Researcher: The target is the FDX-ACB domain of the phenylalanine--tRNA ligase beta subunit from Nitrosococcus oceani.

Target sequence: SKFPAIRRDIAFLVNANIPVQVVFDCLKGCESDILKEFQLFDVYTGKGIDPDKKSLALKLILQHPSYTLTDDRVNIFIERVMALLVTELGAIIR

Starting binder sequence: QSRKDYARERLGLPDDEPVEFADGVPLSSLMSKLILEANREIYNKDITTEEDALAVAERLAKENPNLSDEEIEILRKMALKFLKRKQQ

Folding the sequences together gives this model.
């Protein structure tokens, strides 16, 4: 695509026993024309987080093949990705 | 080509919009937002009983009167699931 790519970062809690690969597999199952790549860039366990939980932060790269994404369209997509993580993996949004 | 394709048609979503499911039911953009709101509220507030978790779902349903009975039932089920996960 020749249209601009947009980066968005998401963060959420999951049970510490959920392997990061399970999170990646969940996102790979997201069949969307606009999610072009994602990357884990932070894992946090420690103060402020229940000992049975971990915080994950991911970078998402979003791009549409035919038009420039608006902020509204990106926000709707991010909400749907977060809902997927909540429903499938028990993610917790703070 | 999939359940996601059928769900997009039923919900009237653009081809480039993701479709997510809760207990096998496709989610609209509004439902995704409400599920996230319920998740945030139940986890962050002092909600410890099923009655209180269901009250979150009922309040969200009241605030969004165009939700179908199926969508309201999804909110109820998700609220109870979030409570159960919080207590594990």
């Amino acid at each position: 695509s020749k249209f601009p790519a947009i980066r968005r970062d998401i963060a959420f809690l999951v049970n510490a026993n959920i392997p990061v690969q399970v999170v990646f597999d969940c996102l790979k199952g997201c069949e969307s024309d606009i999610l072009k790549e994602f990357q884990l860039f932070d894992v946090y366990t420690g103060k402020g987080i229940d000992p049975d939980k971990k915080s994950l932060a991911l970078k998402l790269i979003l791009q549409h093949p035919s038009y420039t994404l608006t902020d509204d369209r990106v926000n709707i997509f991010i909400e749907r990705v977060m809902a997927l993580l909540v429903t499938e993996l028990g993610a917790i949004i703070r | 080509q999939s359940r996601k394709d059928y769900a997009r048609e039923r919900l009237g979503l653009p081809d480039d919009e993701p479709v997510e499911f809760a207990d096998g039911v496709p989610l609209s953009s509004l439902m995704s937002k409400l599920i996230l709101e319920a998740n945030r509220e139940i986890y962050n507030k002092d909600i410890t009983t099923e009655e209180d978790a269901l009250a979150v779902a009922e309040r969200l349903a009241k605030e969004n009167p165009n939700l179908s009975d199926e969508e309201i039932e999804i909110l109820r089920k998700m609220a109870l699931k979030f409570l159960k996960r919080k207590q594990q």

All structures and binding outcomes here are computed predictions, not measurements.

If E17D/E20F goes into the binder, is the complex more or less stable?

Modeller: More stable, by prediction, so this becomes the parent sequence. Both edits lie in the loop after the binder's first helix. Position 17 trades contact with target R80 for a salt bridge to R73. E20 touched only target L84, whereas F20 also reaches C30 and R80. An aromatic ring plausibly suits that largely nonpolar patch better than a carboxylate, but either edit could account for the gain.

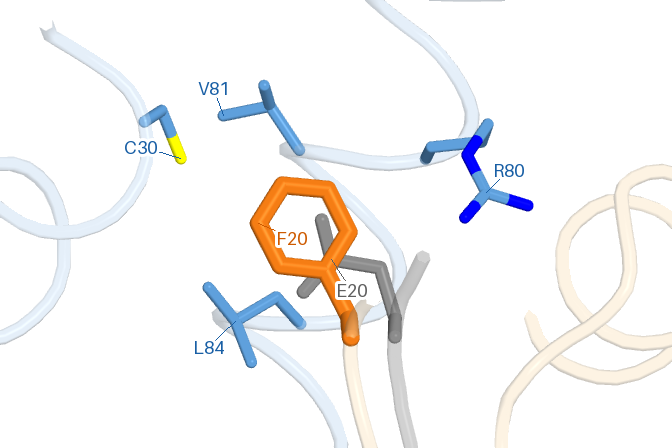
E20F beside target C30, R80, V81 and L84, with the old side chain gray, the new one orange and target residues blue. Throughout, dashed lines are the polar contacts of just the one model drawn; the text follows the consensus of the predictions, so the two can differ.

Researcher: Suppose A22N is introduced. What happens to binding?

Modeller: It is predicted to weaken, so the parent stays. In this binder loop, alanine and asparagine both just graze target T87. The contacts don't explain the drop.

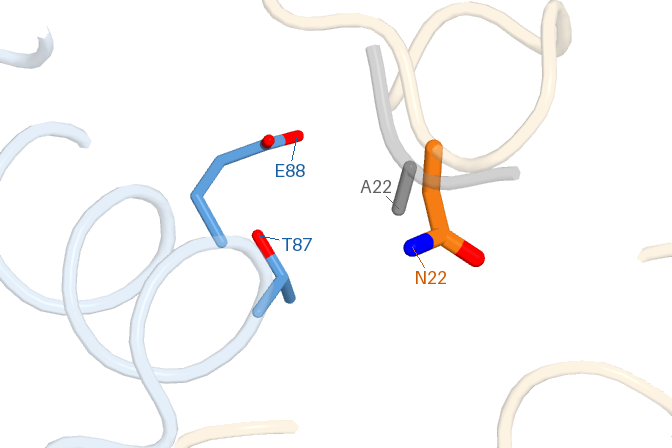
A22N with target T87 and E88.

Researcher: Does R8K/N39S favour or disfavour binding?

Modeller: It favours predicted binding, and both edits carry forward. Position 8, in the binder's first helix, has no lasting target contact with either side chain. N39, in the second helix, lay against target V86 and hydrogen-bonded to the backbone of A91 and I93. Serine gives up those bonds and only brushes V86. Meanwhile binder F20 gains target F77 and V81, so better seating of the loop may compensate, though neither edit can be credited alone.

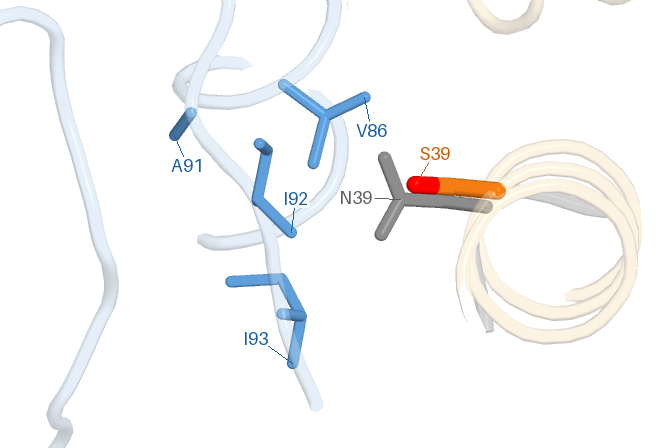
N39S with target V86, A91, I92 and I93.

Researcher: Say whether F82V raises binding.

Modeller: It does in the prediction, and V82 joins the parent sequence. The phenylalanine, in the binder's fourth helix, rested on target V86, which valine hardly reaches. However, binder I35 and S39 now meet V86, and binder K33 forms a salt bridge with target E79. Removing the bulky ring may let the second helix settle against the target.

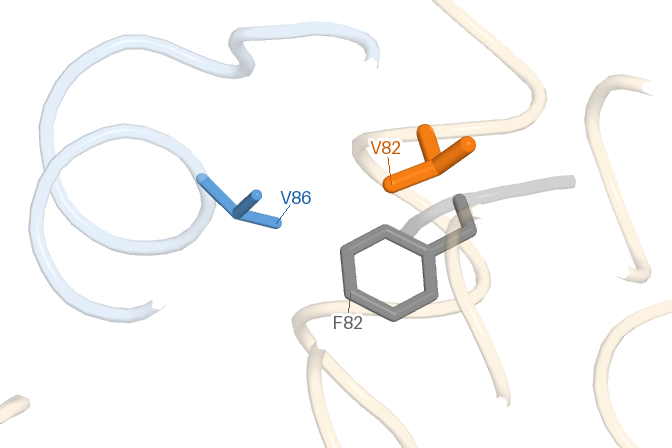
F82V with target V86.

Researcher: I need a binder at least as good as the parent sequence. Does D17E/I35V clear that bar?

Modeller: No, it is predicted to fall short. Binder E17 keeps the salt bridge to target R73 and adds one to R80. V35, in the second helix, touches target A83, V86 and T87 just as isoleucine did. The smaller side chain may fill that space less well, but the contacts show no clear cause, and the two edits can't be separated.

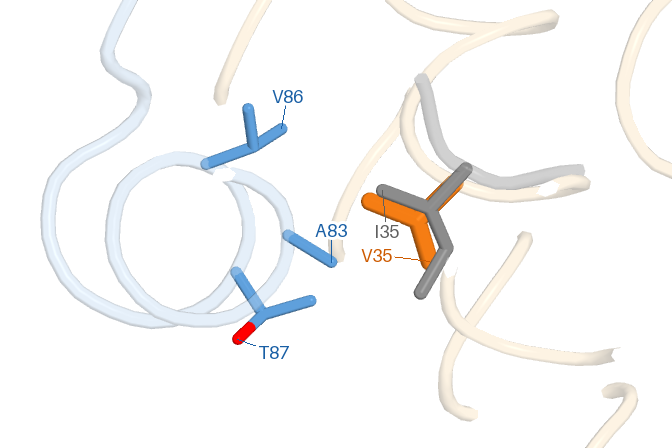
I35V with target A83, V86 and T87.

Researcher: With S32A in the binder, is the complex more or less stable?

Modeller: The prediction is less stable, so serine stays. In the binder's second helix, S32 lies against target R80, and alanine keeps that contact while adding E79. A hydroxyl may suit these charged neighbours better than a methyl group, although no lost hydrogen bond confirms it.

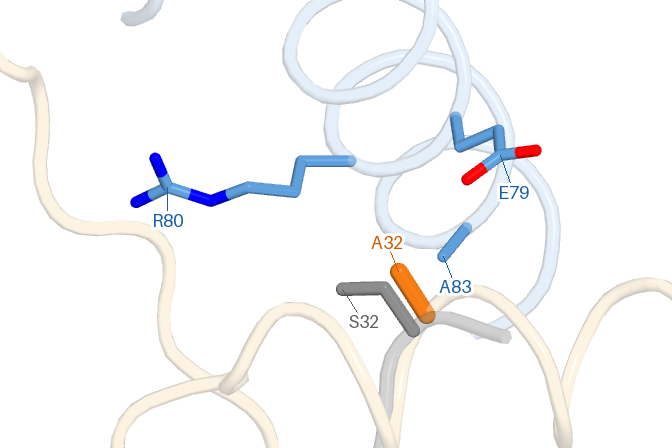
S32A with target E79, R80 and A83.

Researcher: What would D16E/F20Y do to binding?

Modeller: It is expected to weaken sharply. Binder D16 hydrogen-bonded to target H64 and Y67 and formed a salt bridge with R73, whereas the longer glutamate only skims R73 and R80. Y20 loses the phenylalanine's contacts with target C30, F77, R80 and V81, and just grazes E31 and L84. Both loop anchors slip, and either the extra length or the added hydroxyl could be responsible.

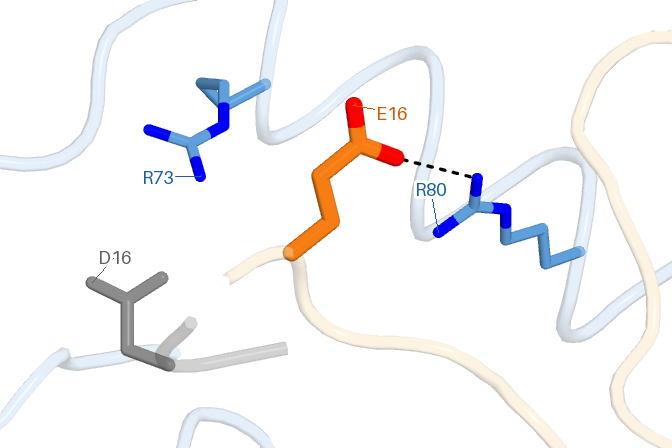
D16E with target R73 and R80, the old binder laid onto the new pose.

Researcher: Comment on whether D16E/I35D favours binding.

Modeller: It strongly disfavours predicted binding. The mutant has no reliable placement on the target, so its contacts can't be read. Binder I35 lay against target A83, V86 and T87, where burying a charge should be costly. But D16E also alters the loop residue that held target H64, Y67 and R73, so the blame can't be assigned.

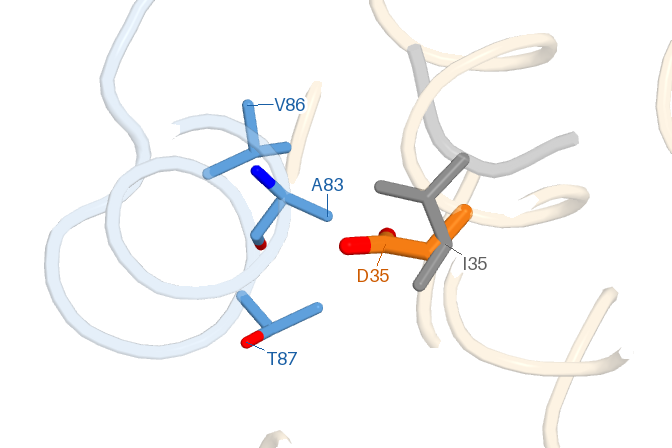
I35D with target A83, V86 and T87, the mutant laid onto the earlier design's pose.

Researcher: Does L36R raise binding?

Modeller: It doesn't; predicted binding falls steeply. L36, in the binder's second helix, sat against E79, M82 and A83 of the target helix. Arginine retains only M82, and the salt bridge from binder K33 to target E79 disappears. The site seems to need leucine's compact, branched shape, and even the nearby acidic E79 does not make arginine a fit.

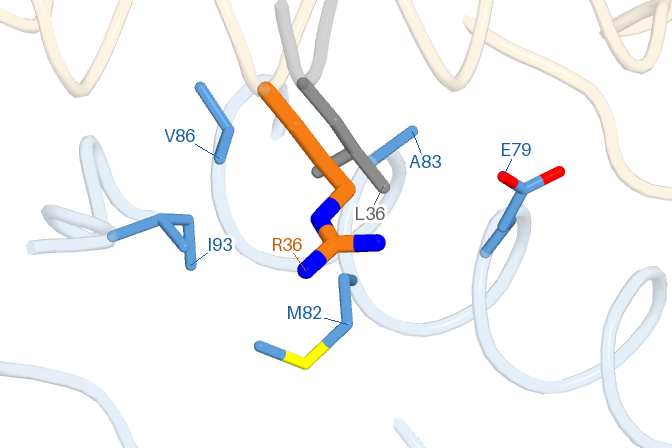
L36R with target E79, M82, A83, V86 and I93.

Researcher: Is Y43D/Q88K at least as good as the parent sequence?

Modeller: No, it is predicted to fall far short. Y43, in the binder's second helix, covered target L13, I92 and R94, while aspartate scarcely reaches I92. At the binder's C-terminus, glutamine and lysine both make only glancing contact with target D52 and K53. Losing the ring is the likelier cause, though this pair doesn't isolate it.

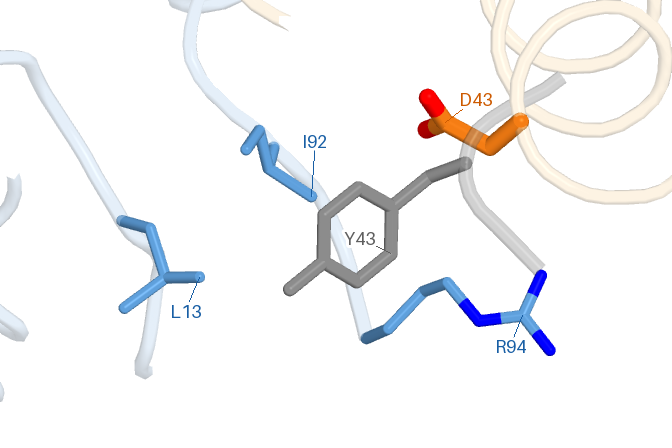
Y43D with target L13, I92 and R94.

Researcher: If A22N goes into the current parent sequence, is the complex more or less stable?

Modeller: Much less stable, as modelled. Binder A22 now rests against target T87. Asparagine exchanges that contact for a hydrogen bond to target E88, while binder D16 loses its bond to target H64. With asparagine unfavourable in both backgrounds, I infer that this loop position prefers the small alanine.

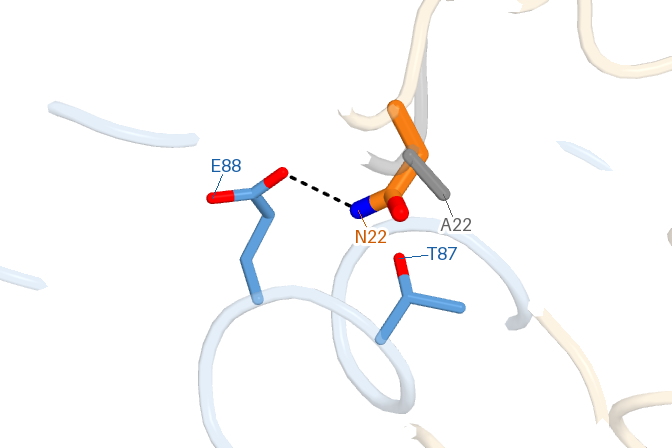
A22N with target T87 and E88.

Researcher: Suppose D16N is introduced. How does binding respond?

Modeller: It is predicted to weaken greatly. Asparagine is about the size of aspartate but neutral. It still touches target H64, yet loses the hydrogen bonds to H64 and Y67 and the salt bridge to R73. This single edit suggests that the binder loop needs the negative charge here.

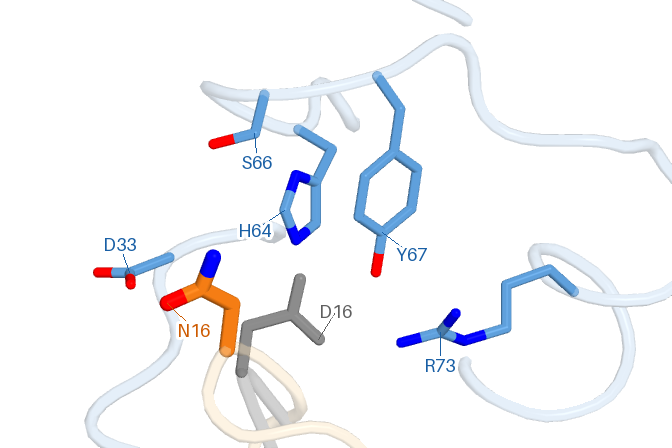
D16N with target D33, H64, S66, Y67 and R73.

Researcher: Does L36M favour or disfavour binding?

Modeller: It heavily disfavours binding in the prediction, and no trustworthy pose emerges. Methionine is hydrophobic, but unbranched and more flexible than leucine. Taken with the arginine mutant, this suggests that the space by target E79, M82 and A83 depends on shape as well as hydrophobicity.

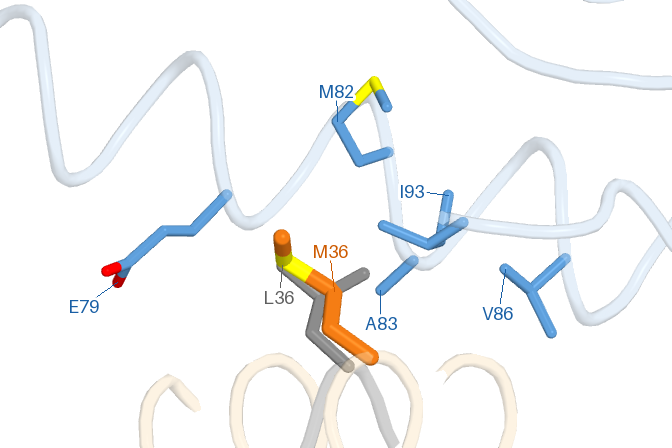
L36M with target E79, M82, A83, V86 and I93.

Researcher: Say whether P14G raises binding.

Modeller: It doesn't; it lowers predicted binding a great deal. Binder P14 leaned on target R73, while glycine makes no lasting contact, and binder L13 also loses target R80. Proline restricts the backbone and glycine frees it, so the loop carrying binder D16 and D17 may become less well organised.

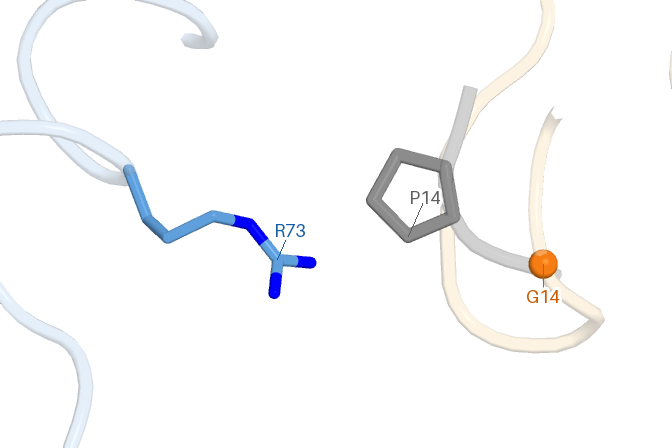
P14G with target R73.

Researcher: Does Y43E match or beat the parent sequence?

Modeller: No, the prediction puts it far below. Glutamate keeps contact with target I92 but loses L13 and R94. Farther away, binder D16 loses its salt bridge to target R73. This time position 43 changes alone, supporting the idea that a broad ring suits this patch better than an acid.

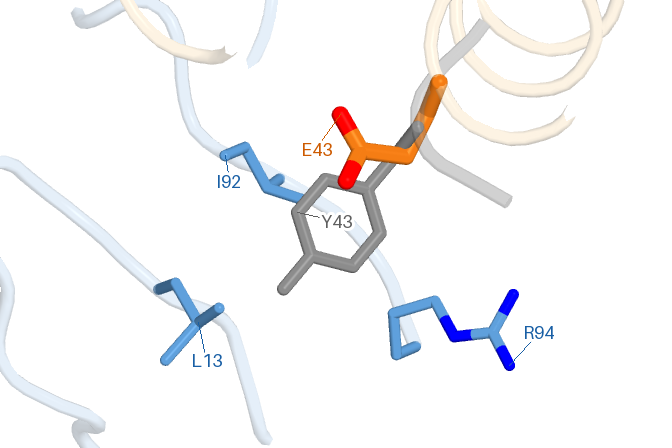
Y43E with target L13, I92 and R94.

Researcher: With F21L, is the complex more or less stable?

Modeller: More stable, by prediction, and this becomes the parent sequence. In the binder loop, F21 only brushed target L84 and E88, whereas leucine nestles against L84 and T87. The contacts also shift more widely. Binder R3 and K4 form salt bridges with target E31 and D33 respectively, while binder P14 leaves target R73 and binder D16 gives up its bonds to target H64 and Y67. The smaller side chain may permit a better overall fit, despite binder D17 now lying near the like-charged target D33.

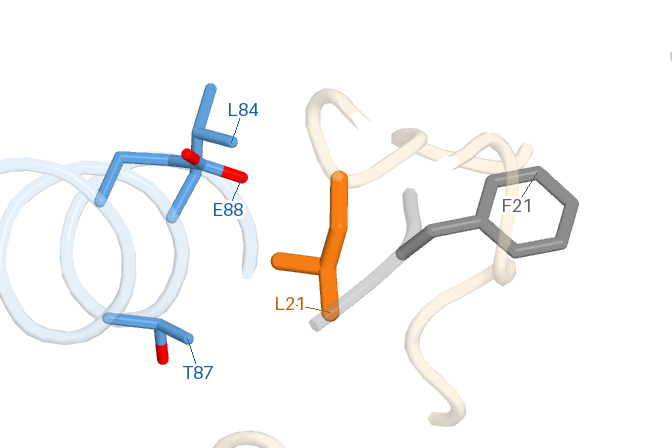
F21L with target L84, T87 and E88.

Researcher: What happens to binding if Y43W is introduced?

Modeller: Little change is predicted, so tyrosine stays. In this parent, binder Y43 rests on target I92 alone. Tryptophan keeps that contact and adds target K53, with no clear benefit. The position appears to accept either aromatic ring.

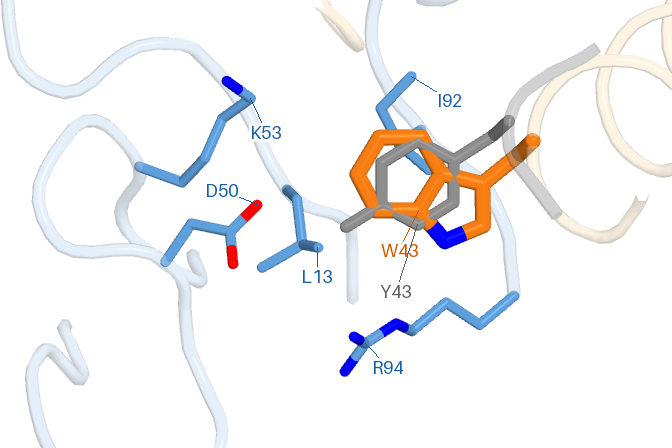
Y43W with target L13, D50, K53, I92 and R94.

Researcher: Comment on whether K4N favours or disfavours binding.

Modeller: It strongly disfavours predicted binding, so lysine stays. K4, in the binder's first helix, formed a salt bridge with target D33. The shorter, neutral asparagine makes no lasting contact, and the neighbouring bridge from binder R3 to target E31 goes too. The positive charge probably holds this helix against the target's acidic loop.

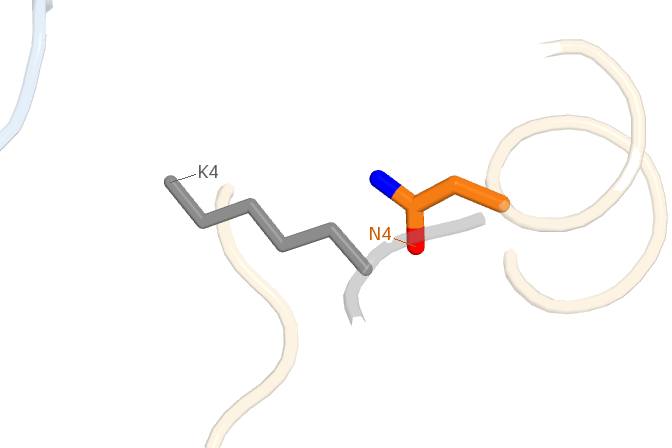
K4N, with the old binder laid onto the new pose and no target residue close enough to draw.

Researcher: Which design is best overall?

Modeller: The one carrying R8K/E17D/E20F/F21L/N39S/F82V. It is predicted to bind far better than the starting binder, with a confidently modelled interface.

Its sequence is: QSRKDYAKERLGLPDDDPVFLADGVPLSSLMSKLILEASREIYNKDITTEEDALAVAERLAKENPNLSDEEIEILRKMALKVLKRKQQ

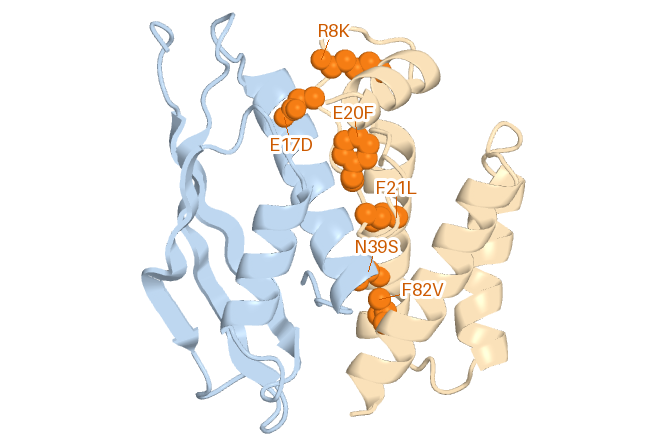
The whole final complex, with the target pale blue, the binder pale orange and side chains that differ from the start as orange spheres.

Researcher: What does this target want from a binder?

Modeller: The predictions favour close-fitting nonpolar side chains along the target helix from F77 to T87. Binder L36 meets target E79, M82 and A83, binder I35 meets A83 and V86, and binder V19 and L21 both reach L84. Alanine is favoured over asparagine at binder position 22, and valine over phenylalanine at 82. Binder position 43 does best with tyrosine or tryptophan over target I92. Binder F20 arrived in a favourable pair, but is not among the final contacts.

Around that core, the predictions favour complementary charges. Binder R3 and K4 pair with target E31 and D33, binder K33 with target E79, and binder D16, in the final pose, with target R80. Binder D17 reaches the target loop from S32 to I34, while binder K81, R85 and Q88 add hydrogen bonds at the other end.

They argue against removing the charge at binder positions 4 or 16, putting glycine at 14 or alanine at 32, replacing L36 with arginine or methionine, and placing an acid at 43. An added contact is not enough by itself, since several mutants gain one and are still predicted to bind less well.